# Binder recognition of a Halomonas DUF4129 domain-containing protein

The target was a DUF4129 domain-containing protein from Halomonas.

Target sequence: MADILSWTSLAMTGAGLFVGHILGRKQEKDNRNYHALVPIKEKLYAALDNKRDYVGWQAPTEEDIHRAIARLSKKKALKLSPLFSEYIDAQTFCLRTSEYGEPDFTVEQMSRYRQAADDLLKNL

Starting minibinder sequence: SEEEKIIKKSYIISFTSLIEYVYNEVMKDIDPDEVPDDEDKEILKDLELLISIALPIISELIAELQ

The two are predicted to dock like this:
């Protein structure tokens, strides 16, 4: 067995602690991104589970998404950016109502919204 | 002794496996076609330093077997 005071043993111990540092930094970044996205995940699950023909109050809003983007790492935000943009765009059409409070969007627009929501959820 | 050689060989294998594991964990989230962000750059610098430390240690341990 190597001498506890040998330079090889000391260097191995230092390298092992440094492994812990590297993996901890990676895990911390992953955890930060995860927690930033939890609110979006929860709202998307609720919205898709209800199977409604309109955008309900439970769905993520544009503000919810901007809040998540502010907390995400720059790399993760850029990766999700097209999915966030498509979701917001599709949702905007499906939030339109007539002057009598009735839905003012097409079946195709609602289908686009559901697809955007599903695509976003799958990539979170 | 032969028992000491077996223990040293086990340390070399375990240490090398640990370094390989760390390298793979860091690199699985790195896209070679993208510029790393500042946080990824710091993690990559730490990994590069770890490898630069680990290679001489592995070389020394192998030399001690002989």

Every structure and binding outcome described here was predicted by computation, and none was measured.

## Variant 1: D37->E, L47->R, I57->Y

In the starting binder, the first incumbent, loop residue D37 formed a salt bridge with target K29. On helix 2, L47 grazed target I22 and I57 lay against target A11 and M12.

The calculation strongly disfavored the three edits, and no reliable binding mode emerged. A charge beside a hydrophobic residue or a bulky ring in place of isoleucine may have been responsible.

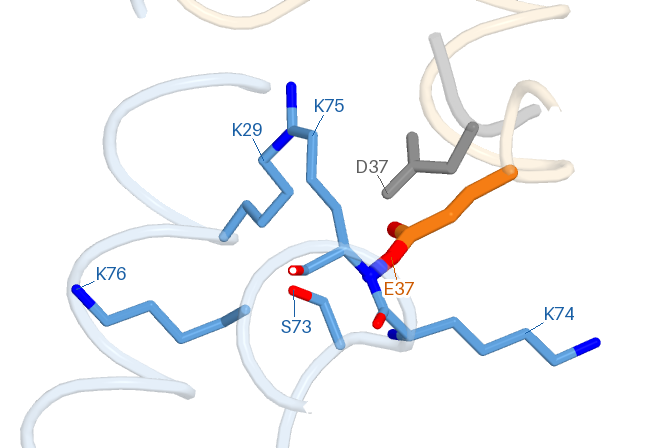
D37->E is shown with target K29, S73, K74, K75 and K76, with the old side chain gray, the new one orange and the target's residues blue. In every panel, a dashed line is a polar contact in that particular model; the discussion ignores those that don't recur across predictions.

## Variant 2: V22->M, I30->E, E39->Y, D40->Y

Binder V22 on helix 1 touched target V19 and L23, and loop residue I30 brushed target K75. On helix 2, E39 paired with target R32, and D40 with target K29 and K75.

This variant was expected to be a much weaker binder. It could not be placed with confidence, plausibly because two carboxylates facing a basic patch were gone.

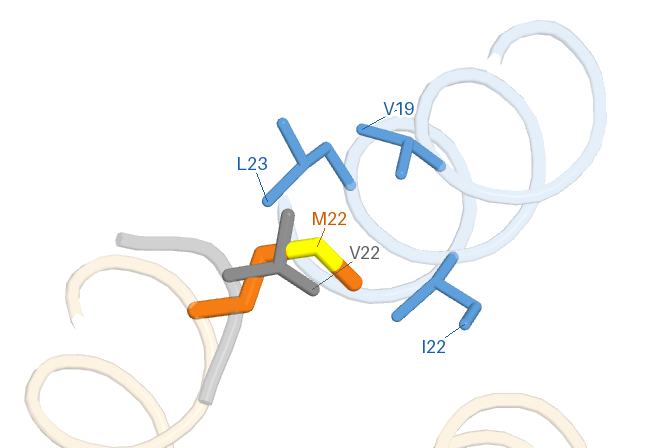
V22->M is overlaid on the incumbent's pose beside target V19, I22 and L23.

## Variant 3: Y11->F, D46->S, L47->F, E64->Y

Binder D46 on helix 2 touched target F18 and I22, hydrogen-bonded to target H21 and paired with target R25. L47 and E64 only skimmed target I22 and T8, respectively, and Y11 on helix 1 had no steady partner.

The edits were predicted to destabilize the complex. F11 reached target T8 and M12, and F47 met target I22, but S46 kept only its contact with target I22. The lost polar interactions probably outweighed the added packing.

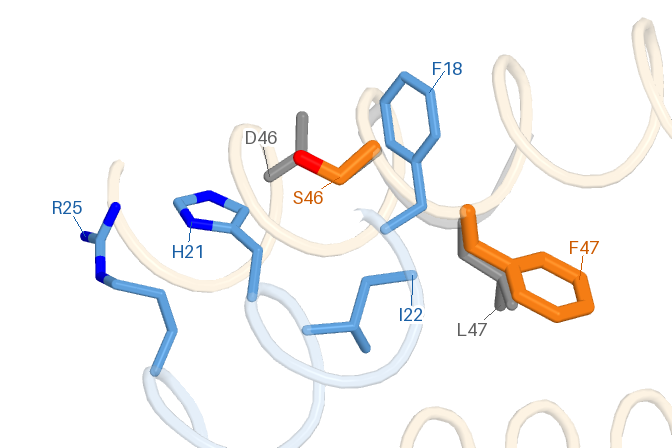
D46->S and L47->F appear with target F18, H21, I22 and R25.

## Variant 4: E42->D, L47->I, E60->R

All three edits fell on helix 2, where E42 formed a salt bridge with target R25, L47 grazed target I22 and E60 grazed target T8.

Predicted stability was essentially unchanged, and the incumbent stayed. The shorter D42 kept the bridge, I47 settled against target I22, and R60 reached target I4. Losses elsewhere, including the hydrogen bond from D46 to target H21, may have offset these gains.

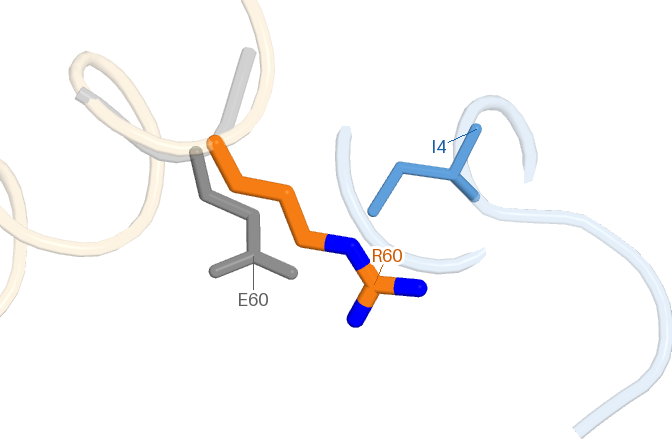
E60->R is shown near target I4, with the old binder overlaid on the new pose.

## Variant 5: V26->L, E42->Y, L47->N

Binder V26 on helix 1 lightly touched target I22 and K26. E42 paired with target R25, and L47 lay at the edge of target I22.

The calculation disfavored this combination. L26 packed against target I22 and Y42 against target R25, while N47 found no steady partner. Salt bridges from binder positions 37, 39 and 42 disappeared, a loss that a new one between D29 and target K29 apparently did not repay.

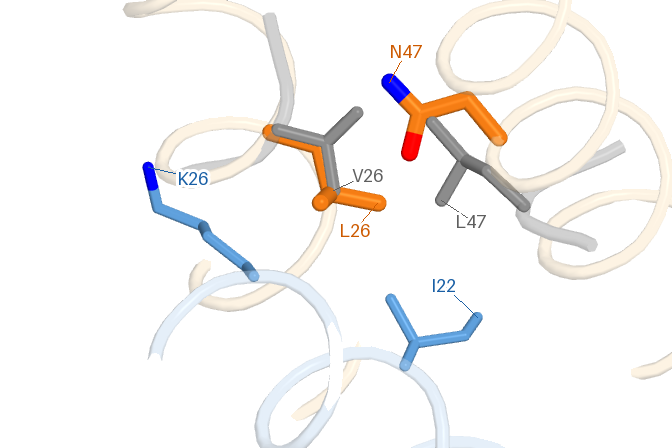
V26->L and L47->N are drawn with target I22 and K26.

## Variant 6: I7->E, E25->G, E42->G, I53->V

On helix 1, I7 contacted target M1, and E25 brushed target L23 and K26. On helix 2, E42 bridged to target R25 and I53 skimmed target A15.

The variant was expected to bind about as well as the incumbent and was not adopted. E7 met target L5, and G42 made a backbone hydrogen bond with target R25. The salt bridge at position 42 thus seemed dispensable in this setting.

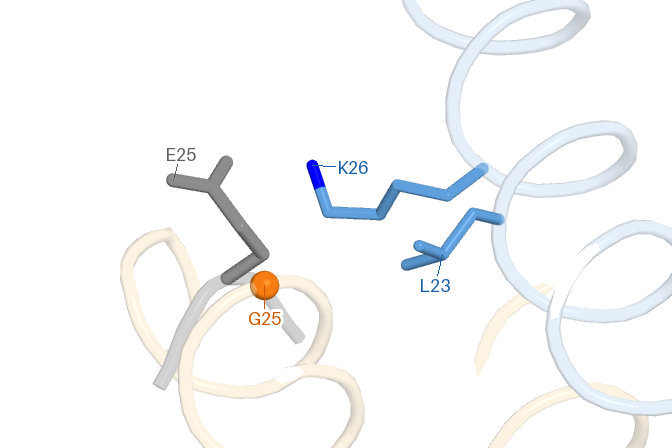
E25->G is shown beside target L23 and K26.

## Variant 7: V22->A, E25->F, I30->W

Binder V22 rested on target V19 and L23. One helical turn away, E25 made only glancing contact with target L23 and K26, as did loop residue I30 with target K75.

These edits were predicted to stabilize the complex, and the variant became the incumbent. F25 packed against target L23 and K26, A22 retained target V19, and W30 remained marginal. Farther along helix 1, Y11 gained target T8 and S9. An aromatic ring suits a leucine and the aliphatic stem of a lysine, so F25 was a plausible contributor, although it was not tested alone.

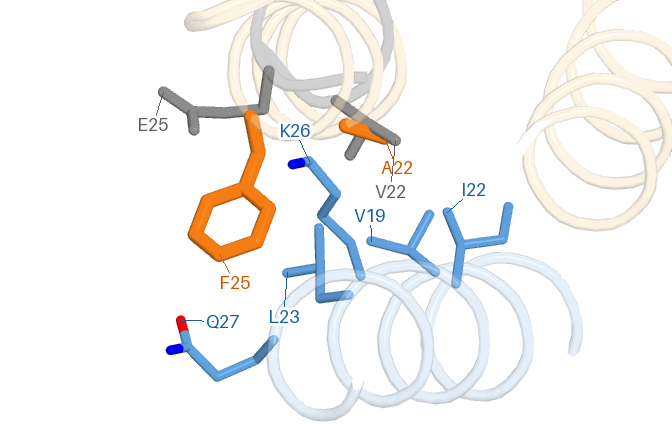
V22->A and E25->F appear with target V19, I22, L23, K26 and Q27.

## Variant 8: F25->M, D29->L, E39->N, I57->N

In the new incumbent, F25 covered target L23 and K26, and loop residue D29 paired with target K26 despite lying near the like charge of target D30. E39 bridged to target R32, while I57 now only grazed target T8 and A11.

A large destabilization was predicted, with no dependable pose. Removing two salt bridges along with the ring was a likely cause.

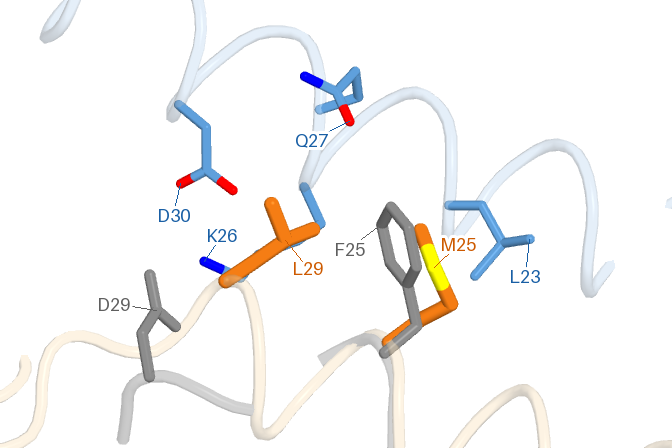
D29->L and F25->M are overlaid on the incumbent's pose with target L23, K26, Q27 and D30.

## Variant 9: D29->S, D37->V, E42->Q, D46->S

Each edit neutralized an acid of the binder. D29 had paired with target K26, D37 with target K29, and both E42 and D46 with target R25.

The result was expected to be a far weaker binder. Its position on the target was uncertain, which suggested that charge complementarity along this basic stretch helped to locate the binder.

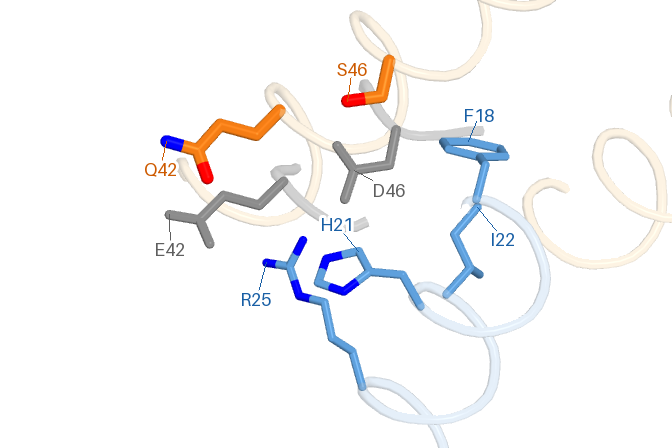
D46->S and E42->Q are shown with target F18, H21, I22 and R25.

## Variant 10: L18->A, D40->T, E64->A

Binder L18 on helix 1 sat among target M12, A15 and V19. On helix 2, D40 bridged target K29 and K75, and E64 touched target I4.

The calculation heavily disfavored the variant and gave no convincing arrangement of the chains. Alanine may have left a hydrophobic gap at position 18, while threonine could not replace the charge at position 40.

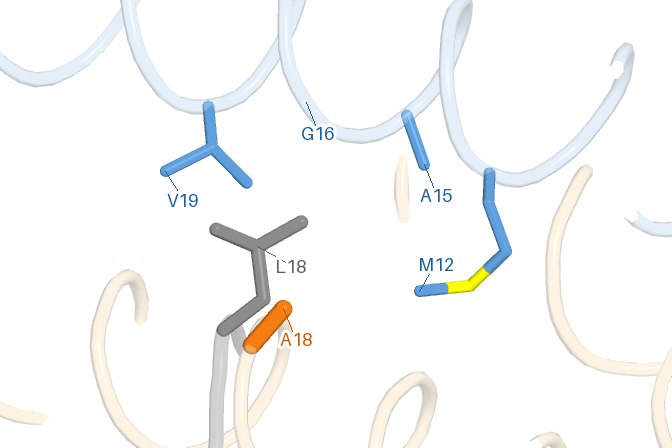
L18->A is drawn among target M12, A15, G16 and V19.

## Variant 11: F25->Q, L50->S, I57->L

Binder F25 lay on target L23 and K26, and L50 on helix 2 contacted target A15, F18, V19 and I22. I57 brushed target T8 and A11.

The edits were predicted to destabilize the complex severely, leaving no trustworthy pose. Two polar side chains now stood where nonpolar surface had been covered, and burying them would presumably have been costly.

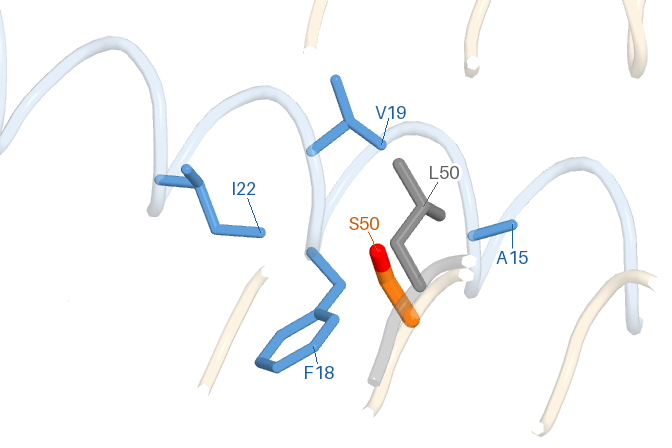
L50->S appears with target A15, F18, V19 and I22.

## Variant 12: Y11->L, F15->M, E34->D, V35->D

On helix 1, Y11 touched target T8, S9 and M12, and F15 touched target A11 and M12. In the loop, E34 lay against target K75 and paired with target K79, while V35 skimmed target K75.

The calculation showed no real preference, so the incumbent remained. L11 held target T8 and M12, M15 made only light contact, and D34 preserved the salt bridge. Nonaromatic hydrophobic residues appeared adequate at positions 11 and 15.

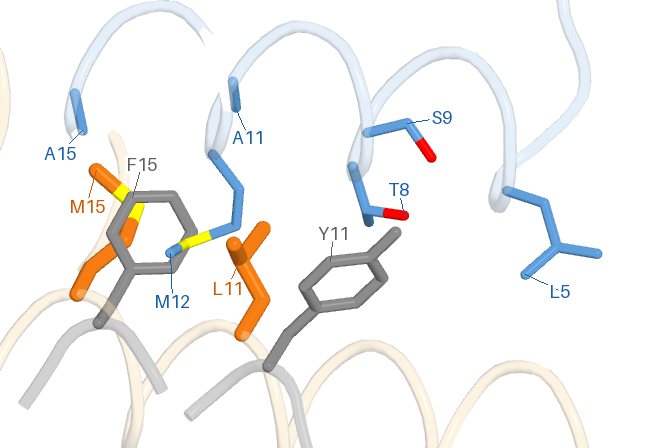
Y11->L and F15->M are shown with target L5, T8, S9, A11, M12 and A15.

## Variant 13: Y11->W, F15->Q, V26->A

Binder Y11 and F15 both packed against target M12 and its neighbors, while V26 grazed target I22 and K26.

Much weaker binding was expected. W11 contacted target T8, A11 and M12, but Q15 and A26 scarcely reached the target, and binder S14 and L18 both lost target M12. Since methionine had been tolerated at position 15 with equally light contact, the polarity of glutamine or the bulk of tryptophan may have disturbed this patch.

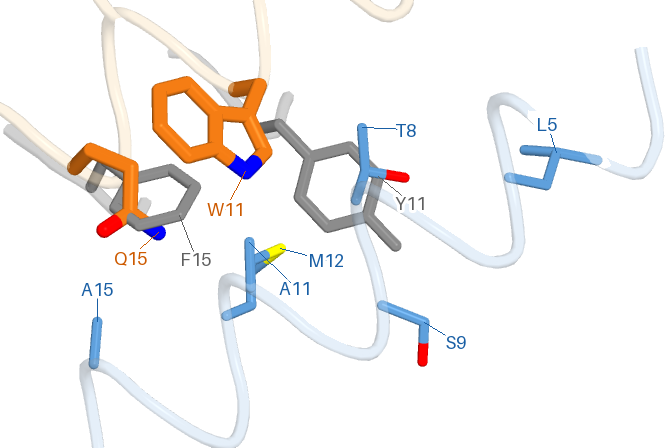
Y11->W and F15->Q are shown with target L5, T8, S9, A11, M12 and A15.

## Variant 14: Y21->L, D40->Y, E42->D

Binder Y21 on helix 1 leaned on target L23. D40 paired with target K29 and K75, and E42 with target R25.

This set was disfavored by the calculation. L21 and D42 kept their predecessors' partners, whereas Y40 exchanged two salt bridges for contact with target K26. E34 also lost its bridge to target K79, though K28 gained one to target D30. The missing charge at position 40 was the likeliest explanation.

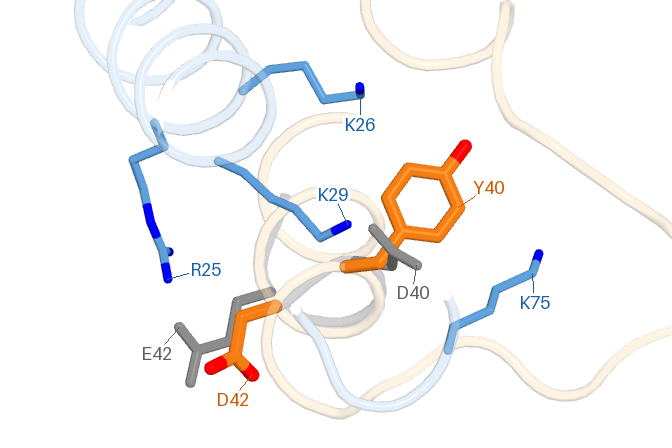
D40->Y and E42->D appear with target R25, K26, K29 and K75.

## Variant 15: E4->R, F25->H, L47->R

Binder E4, early in helix 1, brushed target A2 and L5. F25 covered target L23 and K26, and L47 skimmed target I22.

The prediction was a sharply destabilized complex with no well-defined geometry. Histidine is more polar than phenylalanine, and two added arginines may have reduced the attraction to the target's basic surface.

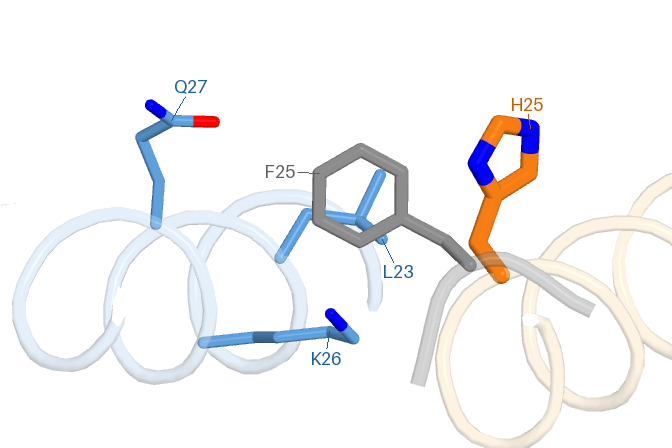
F25->H is drawn beside target L23, K26 and Q27.

## Variant 16: D29->L, E39->W, E42->W, L61->G

Binder D29, E39 and E42 formed salt bridges with target K26, R32 and R25, respectively. L61, late in helix 2, lightly touched target I4 and T8.

The variant was strongly disfavored by the calculation and could not be positioned reliably. Hydrophobic bulk seemed a poor substitute for charge pairing, and glycine may also have loosened the helix.

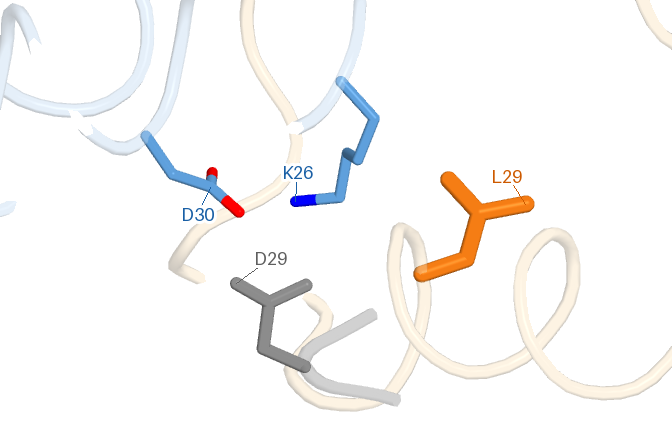
D29->L is overlaid on the incumbent's pose near target K26 and D30.

## Variant 17: T16->I, E34->D, A54->M

Neither T16 on helix 1 nor A54 on helix 2 had a steady contact with the target. Loop residue E34 touched target K75 and formed a salt bridge with target K79.

Expected to be a stronger binder, this variant replaced the incumbent. M54 reached target A15, D34 kept the existing contacts, and I16 still had no steady partner. Methionine may have filled space over the small target alanine, while isoleucine could have helped the binder's own fold.

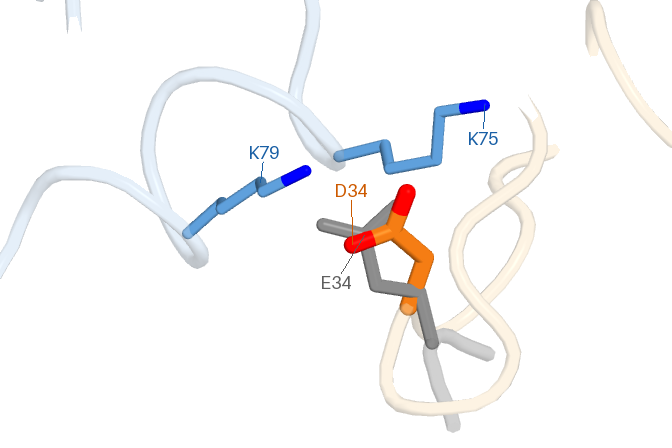
E34->D is shown with target K75 and K79.

## Variant 18: D31->E, P32->E, L50->A, E60->S

Binder D31 in the loop paired with target K79, and L50 contacted target F18, V19 and I22. P32 in the loop and E60 on helix 2 lacked steady partners.

The calculation favored the edits, and all four were kept. E31 added packing to its bridge with target K79, A50 retained only target F18, and E32 and S60 made no lasting contact. Target K75 left D40 to pair with D34 and rest against W30. A better fit between the loop and the target lysines may have outweighed the reduced packing at position 50.

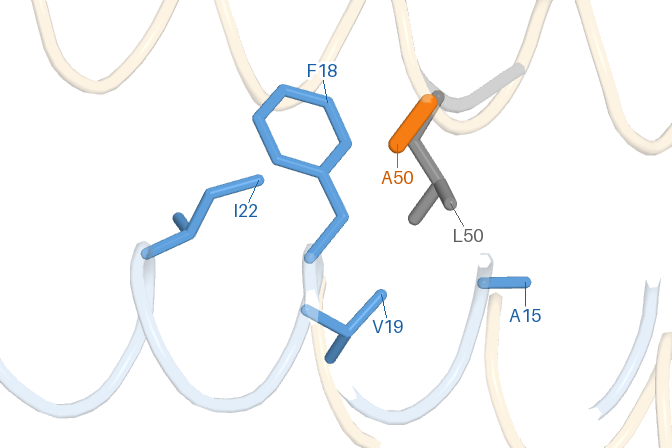
L50->A appears with target A15, F18, V19 and I22.

## The final design

Variant 18 was the best design, combining its own edits with those of variants 7 and 17. It was predicted to be a much stronger binder than the starting design, with a confidently modelled interface.

Final sequence: SEEEKIIKKSYIISFISLIEYAYNFVMKDWEEDDVPDDEDKEILKDLELAISIMLPIISSLIAELQ

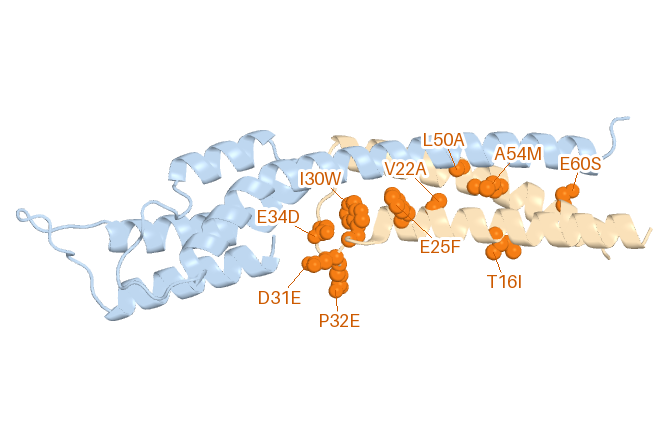
The final complex is shown with the target pale blue, the binder pale orange and the side chains that differ from the start as orange spheres.

## What the predictions favored

Because edits always came in groups, preferences at single positions remained inferences. Along the target's largely hydrophobic helix face, from L5 to L23, the predictions favored nonpolar or aromatic side chains at binder positions 11, 15, 18 and 21, with phenylalanine at 25 and methionine at 54. Alanine sufficed at 22 and 50, so more bulk was not always needed.

Opposite target R25, K26, K29 and R32, they favored acids at binder positions 29, 37, 39, 40 and 46, with further acids at 31 and 34 for target K75 and K79. Position 42 was more permissive.

The predictions argued against removing the acids at 29, 37, 39, 40 or 46, placing polar residues at 15, 25 or 50, shortening L18, or introducing arginine at 47. Every variant that replaced binder I57 also fared badly, though its sparse contacts did not explain why. Overall, the favored binder covered the target's nonpolar helix with hydrophobic side chains and met the neighboring lysines and arginines with carboxylates.